Let's begin with an antibody Fv, modelled against a DUF4326 domain-containing protein from Bacteroides, with its heavy chain across a helical patch and its light chain against neighbouring loops. Every structure here is computed, and every change in binding is a prediction rather than a measurement.

Here is the target: MVVNLRKSNYNIYIGRGSKWGNPFIIGRDGNREEVIRKYREYIMQSDLLNDLEELRGKVLGCFCKPKACHGDVLVELLKRK

And here is the starting design, numbered sequentially along each chain: VH: QVQLQQSGAELMKPGASVKISCKSTGYTSTAGTVEWIKQRPGHGLEWIGEIIPVVGNINYNEKFKGKATFTADTSSNTAYMQLSSLTFEDSAVYYCARADLRRSPYGLAYWGQGTSVTVSS VL: DIVMTQSPSSLSASLGGRVTITCKASQDIEGFLGWYQHRPGKGPRLLIHYASTLQPGIPSRFSGGGSGRDYSFNISNLEPEDIATYYCLQTYYNYTFGGGTKLEIK

Predicted structure:
Amino acid sequence: MVVNLRKSNYNIYIGRGSKWGNPFIIGRDGNREEVIRKYREYIMQSDLLNDLEELRGKVLGCFCKPKACHGDVLVELLKRK
Amino acid sequence: QVQLQQSGAELMKPGASVKISCKSTGYTSTAGTVEWIKQRPGHGLEWIGEIIPVVGNINYNEKFKGKATFTADTSSNTAYMQLSSLTFEDSAVYYCARADLRRSPYGLAYWGQGTSVTVSS
Amino acid sequence: DIVMTQSPSSLSASLGGRVTITCKASQDIEGFLGWYQHRPGKGPRLLIHYASTLQPGIPSRFSGGGSGRDYSFNISNLEPEDIATYYCLQTYYNYTFGGGTKLEIK
Repeated sequence: MVVNLRKSNYNIYIGRGSKWGNPFIIGRDGNREEVIRKYREYIMQSDLLNDLEELRGKVLGCFCKPKACHGDVLVELLKRK
Repeated sequence: QVQLQQSGAELMKPGASVKISCKSTGYTSTAGTVEWIKQRPGHGLEWIGEIIPVVGNINYNEKFKGKATFTADTSSNTAYMQLSSLTFEDSAVYYCARADLRRSPYGLAYWGQGTSVTVSS
Repeated sequence: DIVMTQSPSSLSASLGGRVTITCKASQDIEGFLGWYQHRPGKGPRLLIHYASTLQPGIPSRFSGGGSGRDYSFNISNLEPEDIATYYCLQTYYNYTFGGGTKLEIK
């Protein structure tokens, strides 16, 4: 579902600056775990949740993998439906 | 047709405070960030900081900590910047700006018209 | 803080000509750089985002490129409406504008 875009083809870019990007920056806004938690709160409180279905069945690309990232939150949210 | 509409020009005395508004209309989302930018006459553009309205997260350029304060009202799609303890160096045009999360998310596609603040005695 | 060094600070060129503007970042910014046009009396206008991607509605005579710390911006077939000040903006870590390039047509 989430891939490193330098290593694999992808359908939708979800990295920084995109619609699905994490606006929180490691270092500035906390460590990796903290920015992922902030992203969860951000996405859960935004109207982007109404668009979540556009990600279903798509390969999501960012620079983060294999490390944990905000893409994992999106995959988790898709599974709850 | 996203538009960012800023409040009108302000003529202020040194030491006063001013609050500038930035209202988003059109294809707006509650997601994303509002950026604030300063442009002094004869100087370039300078980033003041940003706010994420839906969660209230704020990041200031260090130069503007204590000078600028950001707030937002998500129910009206309006962001605010207050400038305190005004000096002549705060005389500038102030812009709000946002990315287009749907078409061009990597840059500041939408800009307000600018708000002129003039500080004079 | 990331310092953006923009060159040149001013530029004079002929109609129909070509100009190049550069920005150098104090560290790798991974392509998180945009180019903006600021005409007198108007608000800034996004031309190029993510180093090289043309904003919808912007003529293809505007182009950008580069990576790492080094970025360039080109205008070909200069027209009178291109008289403006141009800025790069890095969005990698907080935001920093370059110093600007004032373009005049002779």

Heavy S29 and T30 hydrogen-bond to target D47, while heavy A31, I52, V54 and V55 gather around target Y42. Heavy R102 forms a salt bridge with target D51, close to the like charge of target K19. Target R28 meets heavy E50 and N59 and light Y93 and N94, and the light Y92 backbone hydrogen-bonds to target R16. Each mutant is compared with the parent, the best design so far.

With heavy N59D and heavy R102K, the binder is predicted to end up binding far worse. Aspartate beside target R28 sounds sensible, though target D29 is nearby, and lysine keeps the charge that met D51. No reliable pose emerges, so we cannot separate their effects.

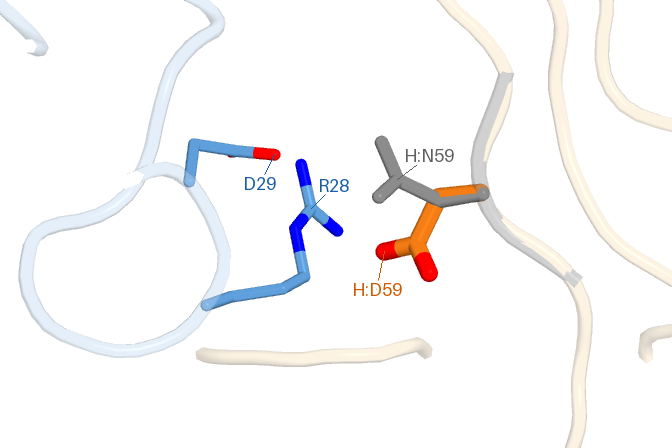
Heavy N59D, overlaid on the parent's pose near target R28 and D29, with the old side chain gray, the new one orange and the target blue. Dashes in these pictures mark polar contacts in a single prediction; the text follows the consensus of the predictions, so the two can differ.

For heavy N57R with light N94H, predicted affinity declines. The pose shifts: the arginine lies against target P23, where asparagine touched F24, and the histidine gives up the hydrogen bond to target R28 and only grazes R16.

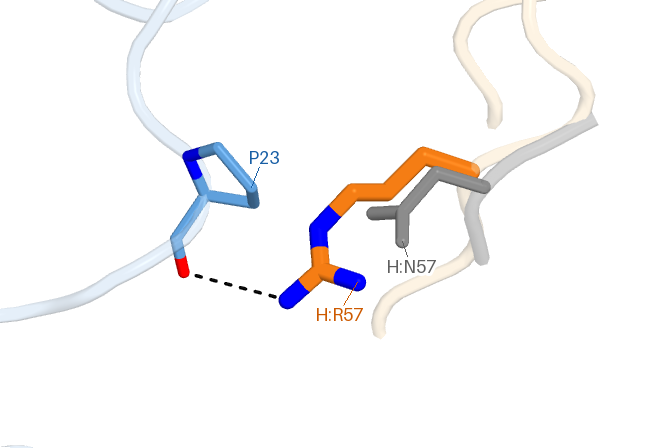
Heavy N57R beside target P23, with the parent overlaid on the new pose.

Following heavy R102S and light N94D, the binder is expected to bind more weakly. The aspartate gains a salt bridge to target R28, but the short, neutral serine loses the one to D51. That loss may outweigh the gain.

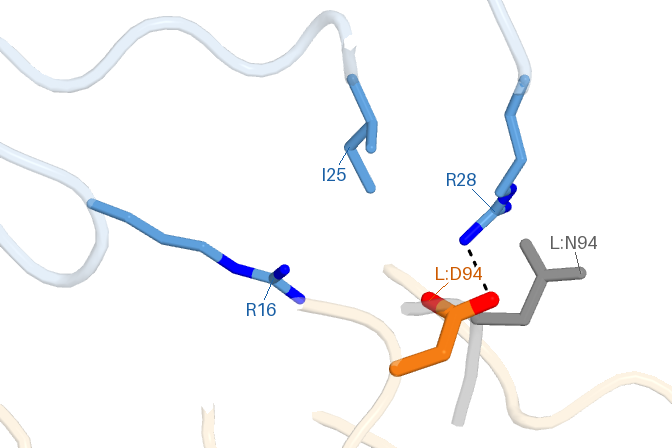
Light N94D with target R16, I25 and R28.

Introduced together, heavy N57W and light E30W are a large setback for predicted binding. Tryptophans replace small polar or charged residues that lay by target F24 and R6. Bulk could be the trouble, but the model offers no dependable pose to check.

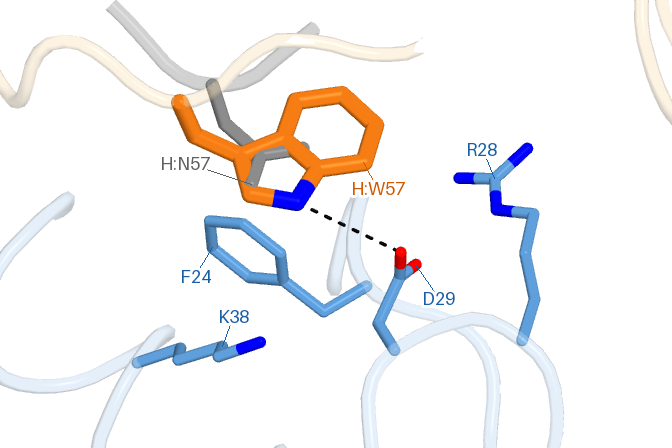
Heavy N57W with target F24, R28, D29 and K38.

Relative to the parent, heavy A31Y with heavy N59Y seems to strongly disfavor the modelled complex. The alanine was tucked against target Y42 and L48, and the asparagine against R28. Placement becomes uncertain, perhaps because a ring cannot fit where a methyl group sat.

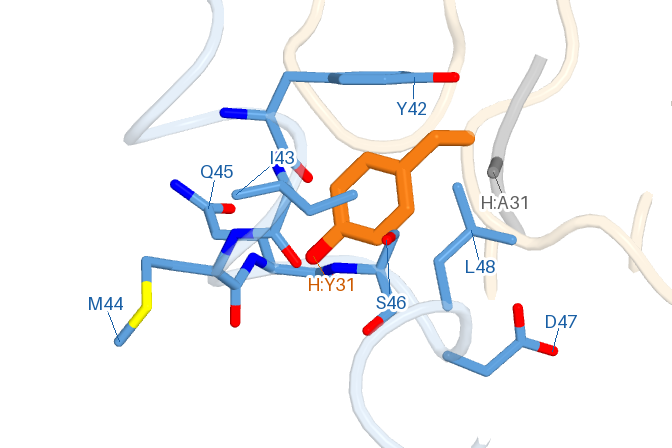
Heavy A31Y, overlaid on the parent's pose near target Y42, D47 and L48.

As for heavy T30S with heavy I52Y, predicted binding ends up much worse, with no trustworthy pose. Serine keeps the hydroxyl but drops a methyl beside target D47. Tyrosine may crowd the spot isoleucine filled among target P23, F24 and Y42.

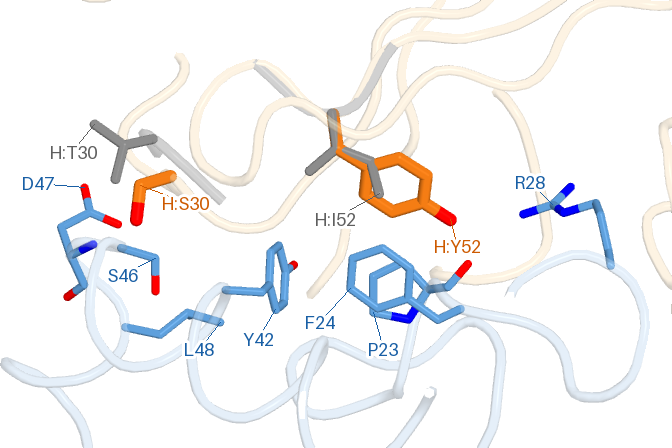
Heavy I52Y and T30S, overlaid on the parent's pose near target P23, F24, Y42 and D47.

Light Y93G with light N94D brings a decline in computed affinity. Glycine removes the ring that rested on target I25 and R28. In a changed pose, its backbone hydrogen-bonds to target R16, and this time the aspartate makes no salt bridge to R28.

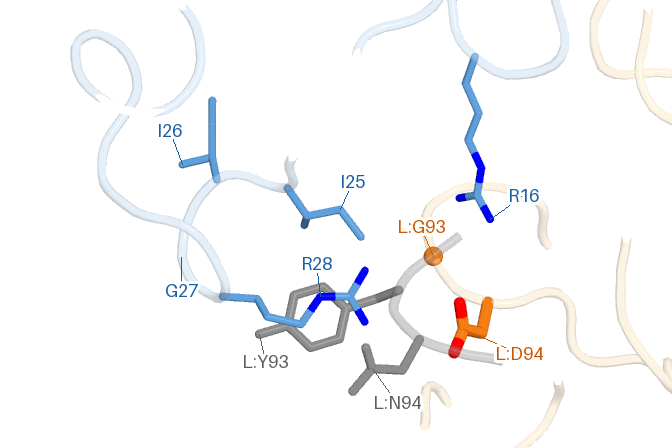
Light Y93G and N94D with target R16, I25 and R28.

After heavy V55Y and light Y50I, the binder is predicted to bind far more weakly. The valine sat against target E41 and Y42, while the light tyrosine only skimmed target F63. Crowding near Y42 is plausible, but no pose is firm enough to tell.

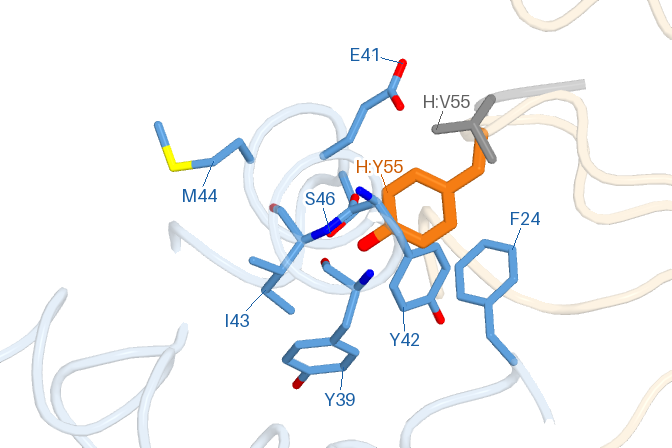
Heavy V55Y, overlaid on the parent's pose near target F24, E41 and Y42.

Heavy V55I and light Y93Q together are a setback for modelled binding. Isoleucine keeps target Y42 and trades E41 for F24. Glutamine still touches target I25 but loses R28, which suggests that a broad ring suits that arginine better.

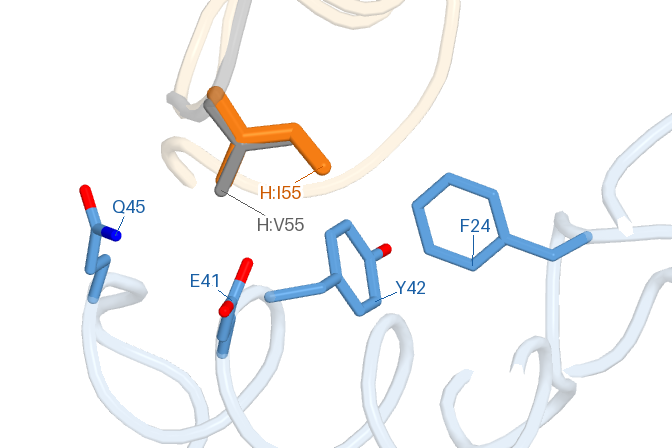
Heavy V55I with target F24, E41, Y42 and Q45.

Compared with the parent, heavy N57H with light Y92W appears to favor the predicted complex. Histidine keeps the packing on target F24 and adds a hydrogen bond to D29, as a compact polar ring can. Tryptophan preserves the backbone bond to target R16, and light E30 gains a salt bridge to target R6. Both mutations are carried forward, and either could be responsible.

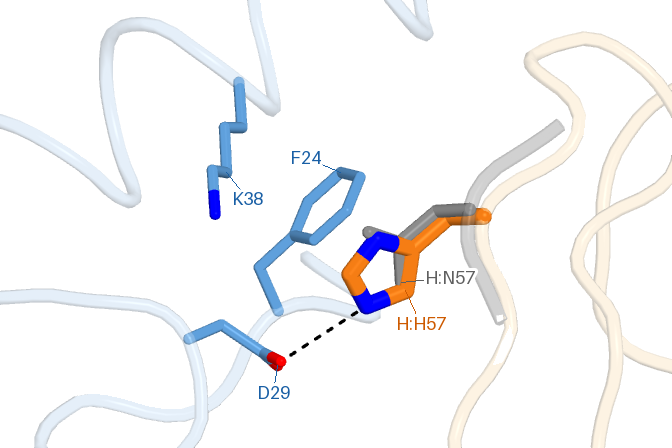
Heavy N57H with target F24, D29 and K38.

With heavy G32D and heavy V54M, the binder ends up binding far worse in the prediction, and cannot be placed reliably. The glycine backbone hydrogen-bonded to target Y42, and the valine touched Y42 and Q45. An added charge or a longer side chain may be hard to accommodate there.

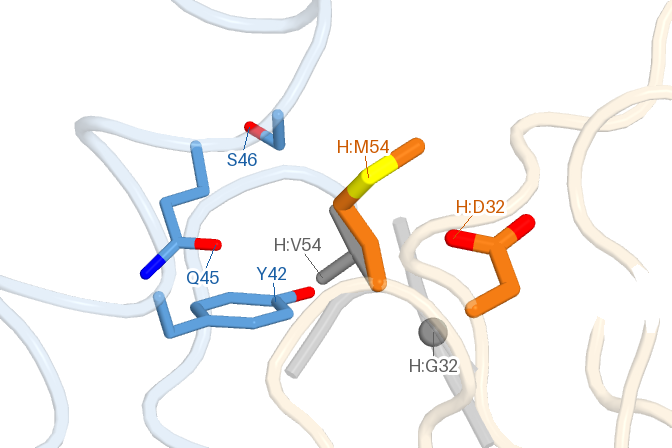
Heavy V54M and G32D, overlaid on the parent's pose near target Y42, Q45 and S46.

For heavy S104N with light F32L, predicted affinity improves. The mutated residues hardly explain it: asparagine has no lasting contact, and leucine only brushes target R16 and G17, where phenylalanine lay against R16. Elsewhere, heavy R102 gains a salt bridge and hydrogen bond to target D47, and heavy L101 reaches target L48, while heavy G32 and V54 release target Y42. Perhaps the heavy CDR3 loop settles differently. This mutant becomes the parent.

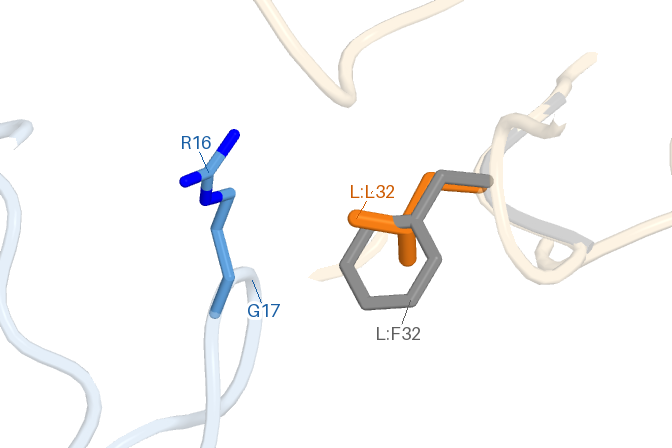
Light F32L beside target R16 and G17, with the previous parent overlaid on the new pose.

Following heavy R102F and heavy P105S, binding is predicted to weaken. Phenylalanine leans on target K19 but cannot replace the salt bridges to D47 and D51. Serine loses proline's packing on target S18 and K19, and heavy L101 leaves target L48. As with R102S, losing the positive charge is a likely cost.

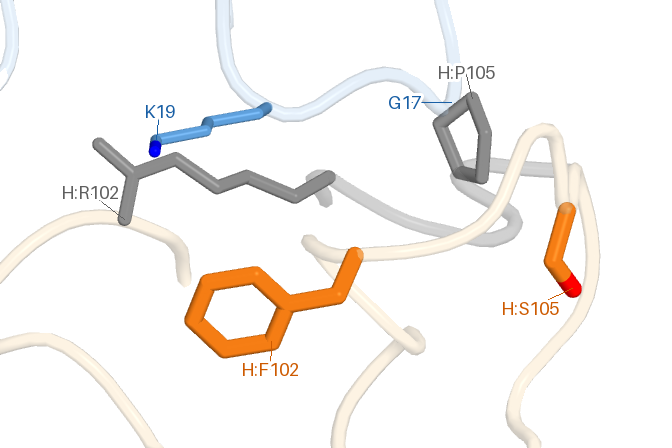
Heavy R102F and P105S near target G17 and K19, with the parent overlaid on the new pose.

Introduced into this parent, heavy R102K and light N94M improve predicted binding. Lysine keeps the salt bridges to target D47 and D51 and also packs against them and against K19 and L48. Methionine lies along target R28 in place of asparagine's hydrogen bond. Heavy N59 now hydrogen-bonds to that arginine, and the heavy A31 backbone to target Y42. Both mutations are kept. Remember that R102K fared badly alongside N59D, so its partner or its background evidently matters.

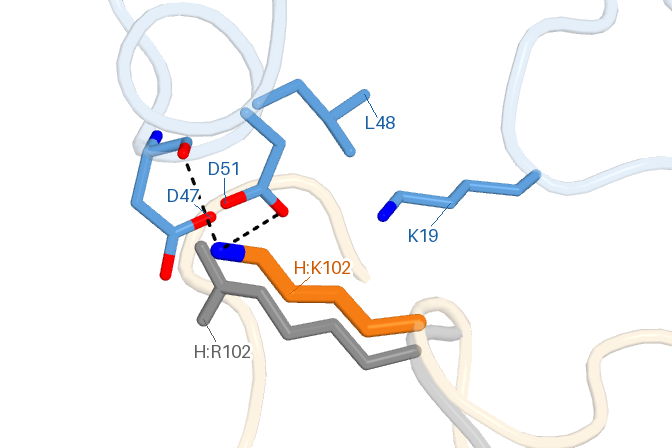
Heavy R102K with target K19, D47, L48 and D51.

Relative to the new parent, light L32F with light M94N seems to disfavor the computed complex. Both are reversions. Phenylalanine rests on target R16 and G17, where leucine touched R16, and asparagine recovers its hydrogen bond to target R28. Heavy N59 loses its own, so the two asparagines may compete.

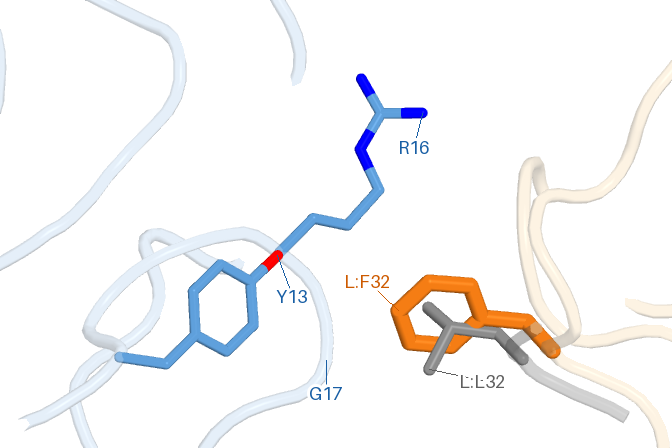
Light L32F with target Y13, R16 and G17.

As for heavy N104S with light M94N, predicted binding ends up far worse. Neither residue at heavy 104 holds the target, so any effect there is presumably indirect. Light N94 bonds to target R28 and heavy E50 regains its salt bridge there, but heavy N59 loses its bond to R28, heavy A31 its bond to target Y42, and heavy L101 its packing on target L48.

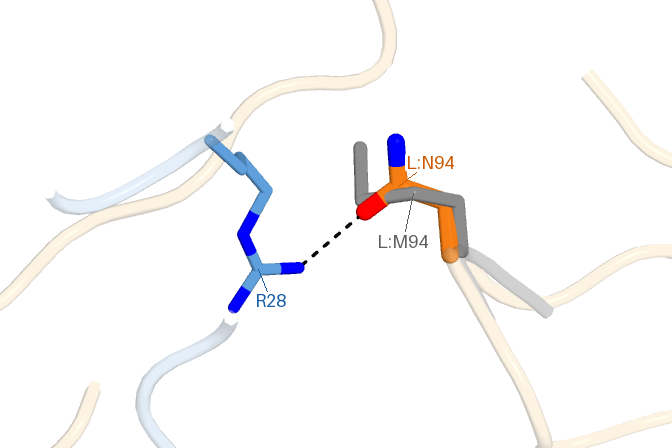
Light M94N beside target R28.

Heavy G56N with light M94N brings a steep decline in predicted affinity. Heavy 56 makes no persistent contact either way, though glycine may permit a turn that asparagine strains. Light N94 again hydrogen-bonds to target R28, while heavy T30 loosens its hold on target D47 and heavy A31 loses its bond to Y42. Every reversion of the methionine has lost ground, although always with a second mutation.

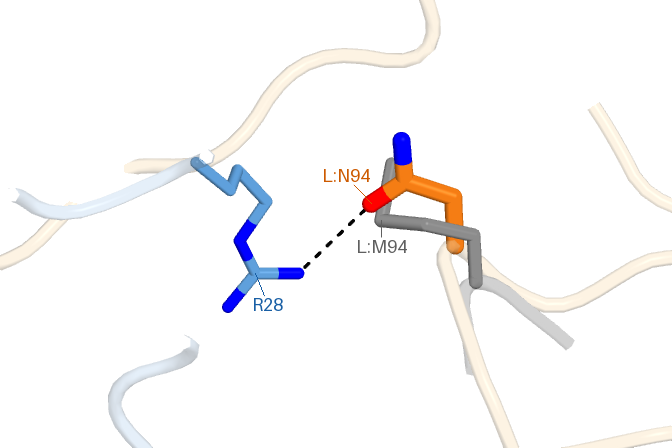
Light M94N with target R28.

So the best design carries heavy N57H, R102K and S104N with light F32L, Y92W and N94M. It is predicted to bind far better than the start, with a confidently modelled interface.

Here is its sequence: VH: QVQLQQSGAELMKPGASVKISCKSTGYTSTAGTVEWIKQRPGHGLEWIGEIIPVVGHINYNEKFKGKATFTADTSSNTAYMQLSSLTFEDSAVYYCARADLKRNPYGLAYWGQGTSVTVSS VL: DIVMTQSPSSLSASLGGRVTITCKASQDIEGLLGWYQHRPGKGPRLLIHYASTLQPGIPSRFSGGGSGRDYSFNISNLEPEDIATYYCLQTWYMYTFGGGTKLEIK

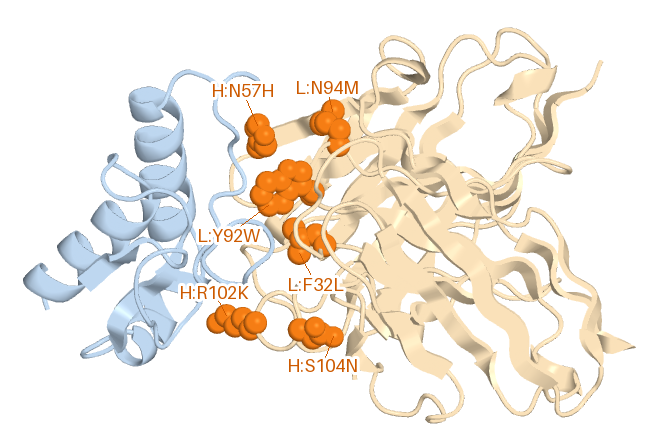
The final complex, with the target pale blue, the binder pale orange and side chains that differ from the start as orange spheres.

What does this target want? The predictions favor a positive side chain at heavy 102, lysine in the best design, facing target D47 and D51, with heavy S29 and T30 hydrogen-bonding to D47. Around target Y42, they favor compact nonpolar residues at heavy 31, 52, 54 and 55, and beside target F24, histidine at heavy 57. Heavy L101, P105 and Y106 cover the target loop from G17 to K19.

Target R28 seems best served by packing from light Y93 and M94, leaving the hydrogen bond to heavy N59. Target R16 takes light L32 and W92, and target R6 pairs with light E30.

The predictions argue against bulk around target Y42, a neutral residue at heavy 102, losing the ring at light 93, and replacing the glycines at heavy 32 and 56. Since the mutations came in pairs, each of these preferences remains an inference.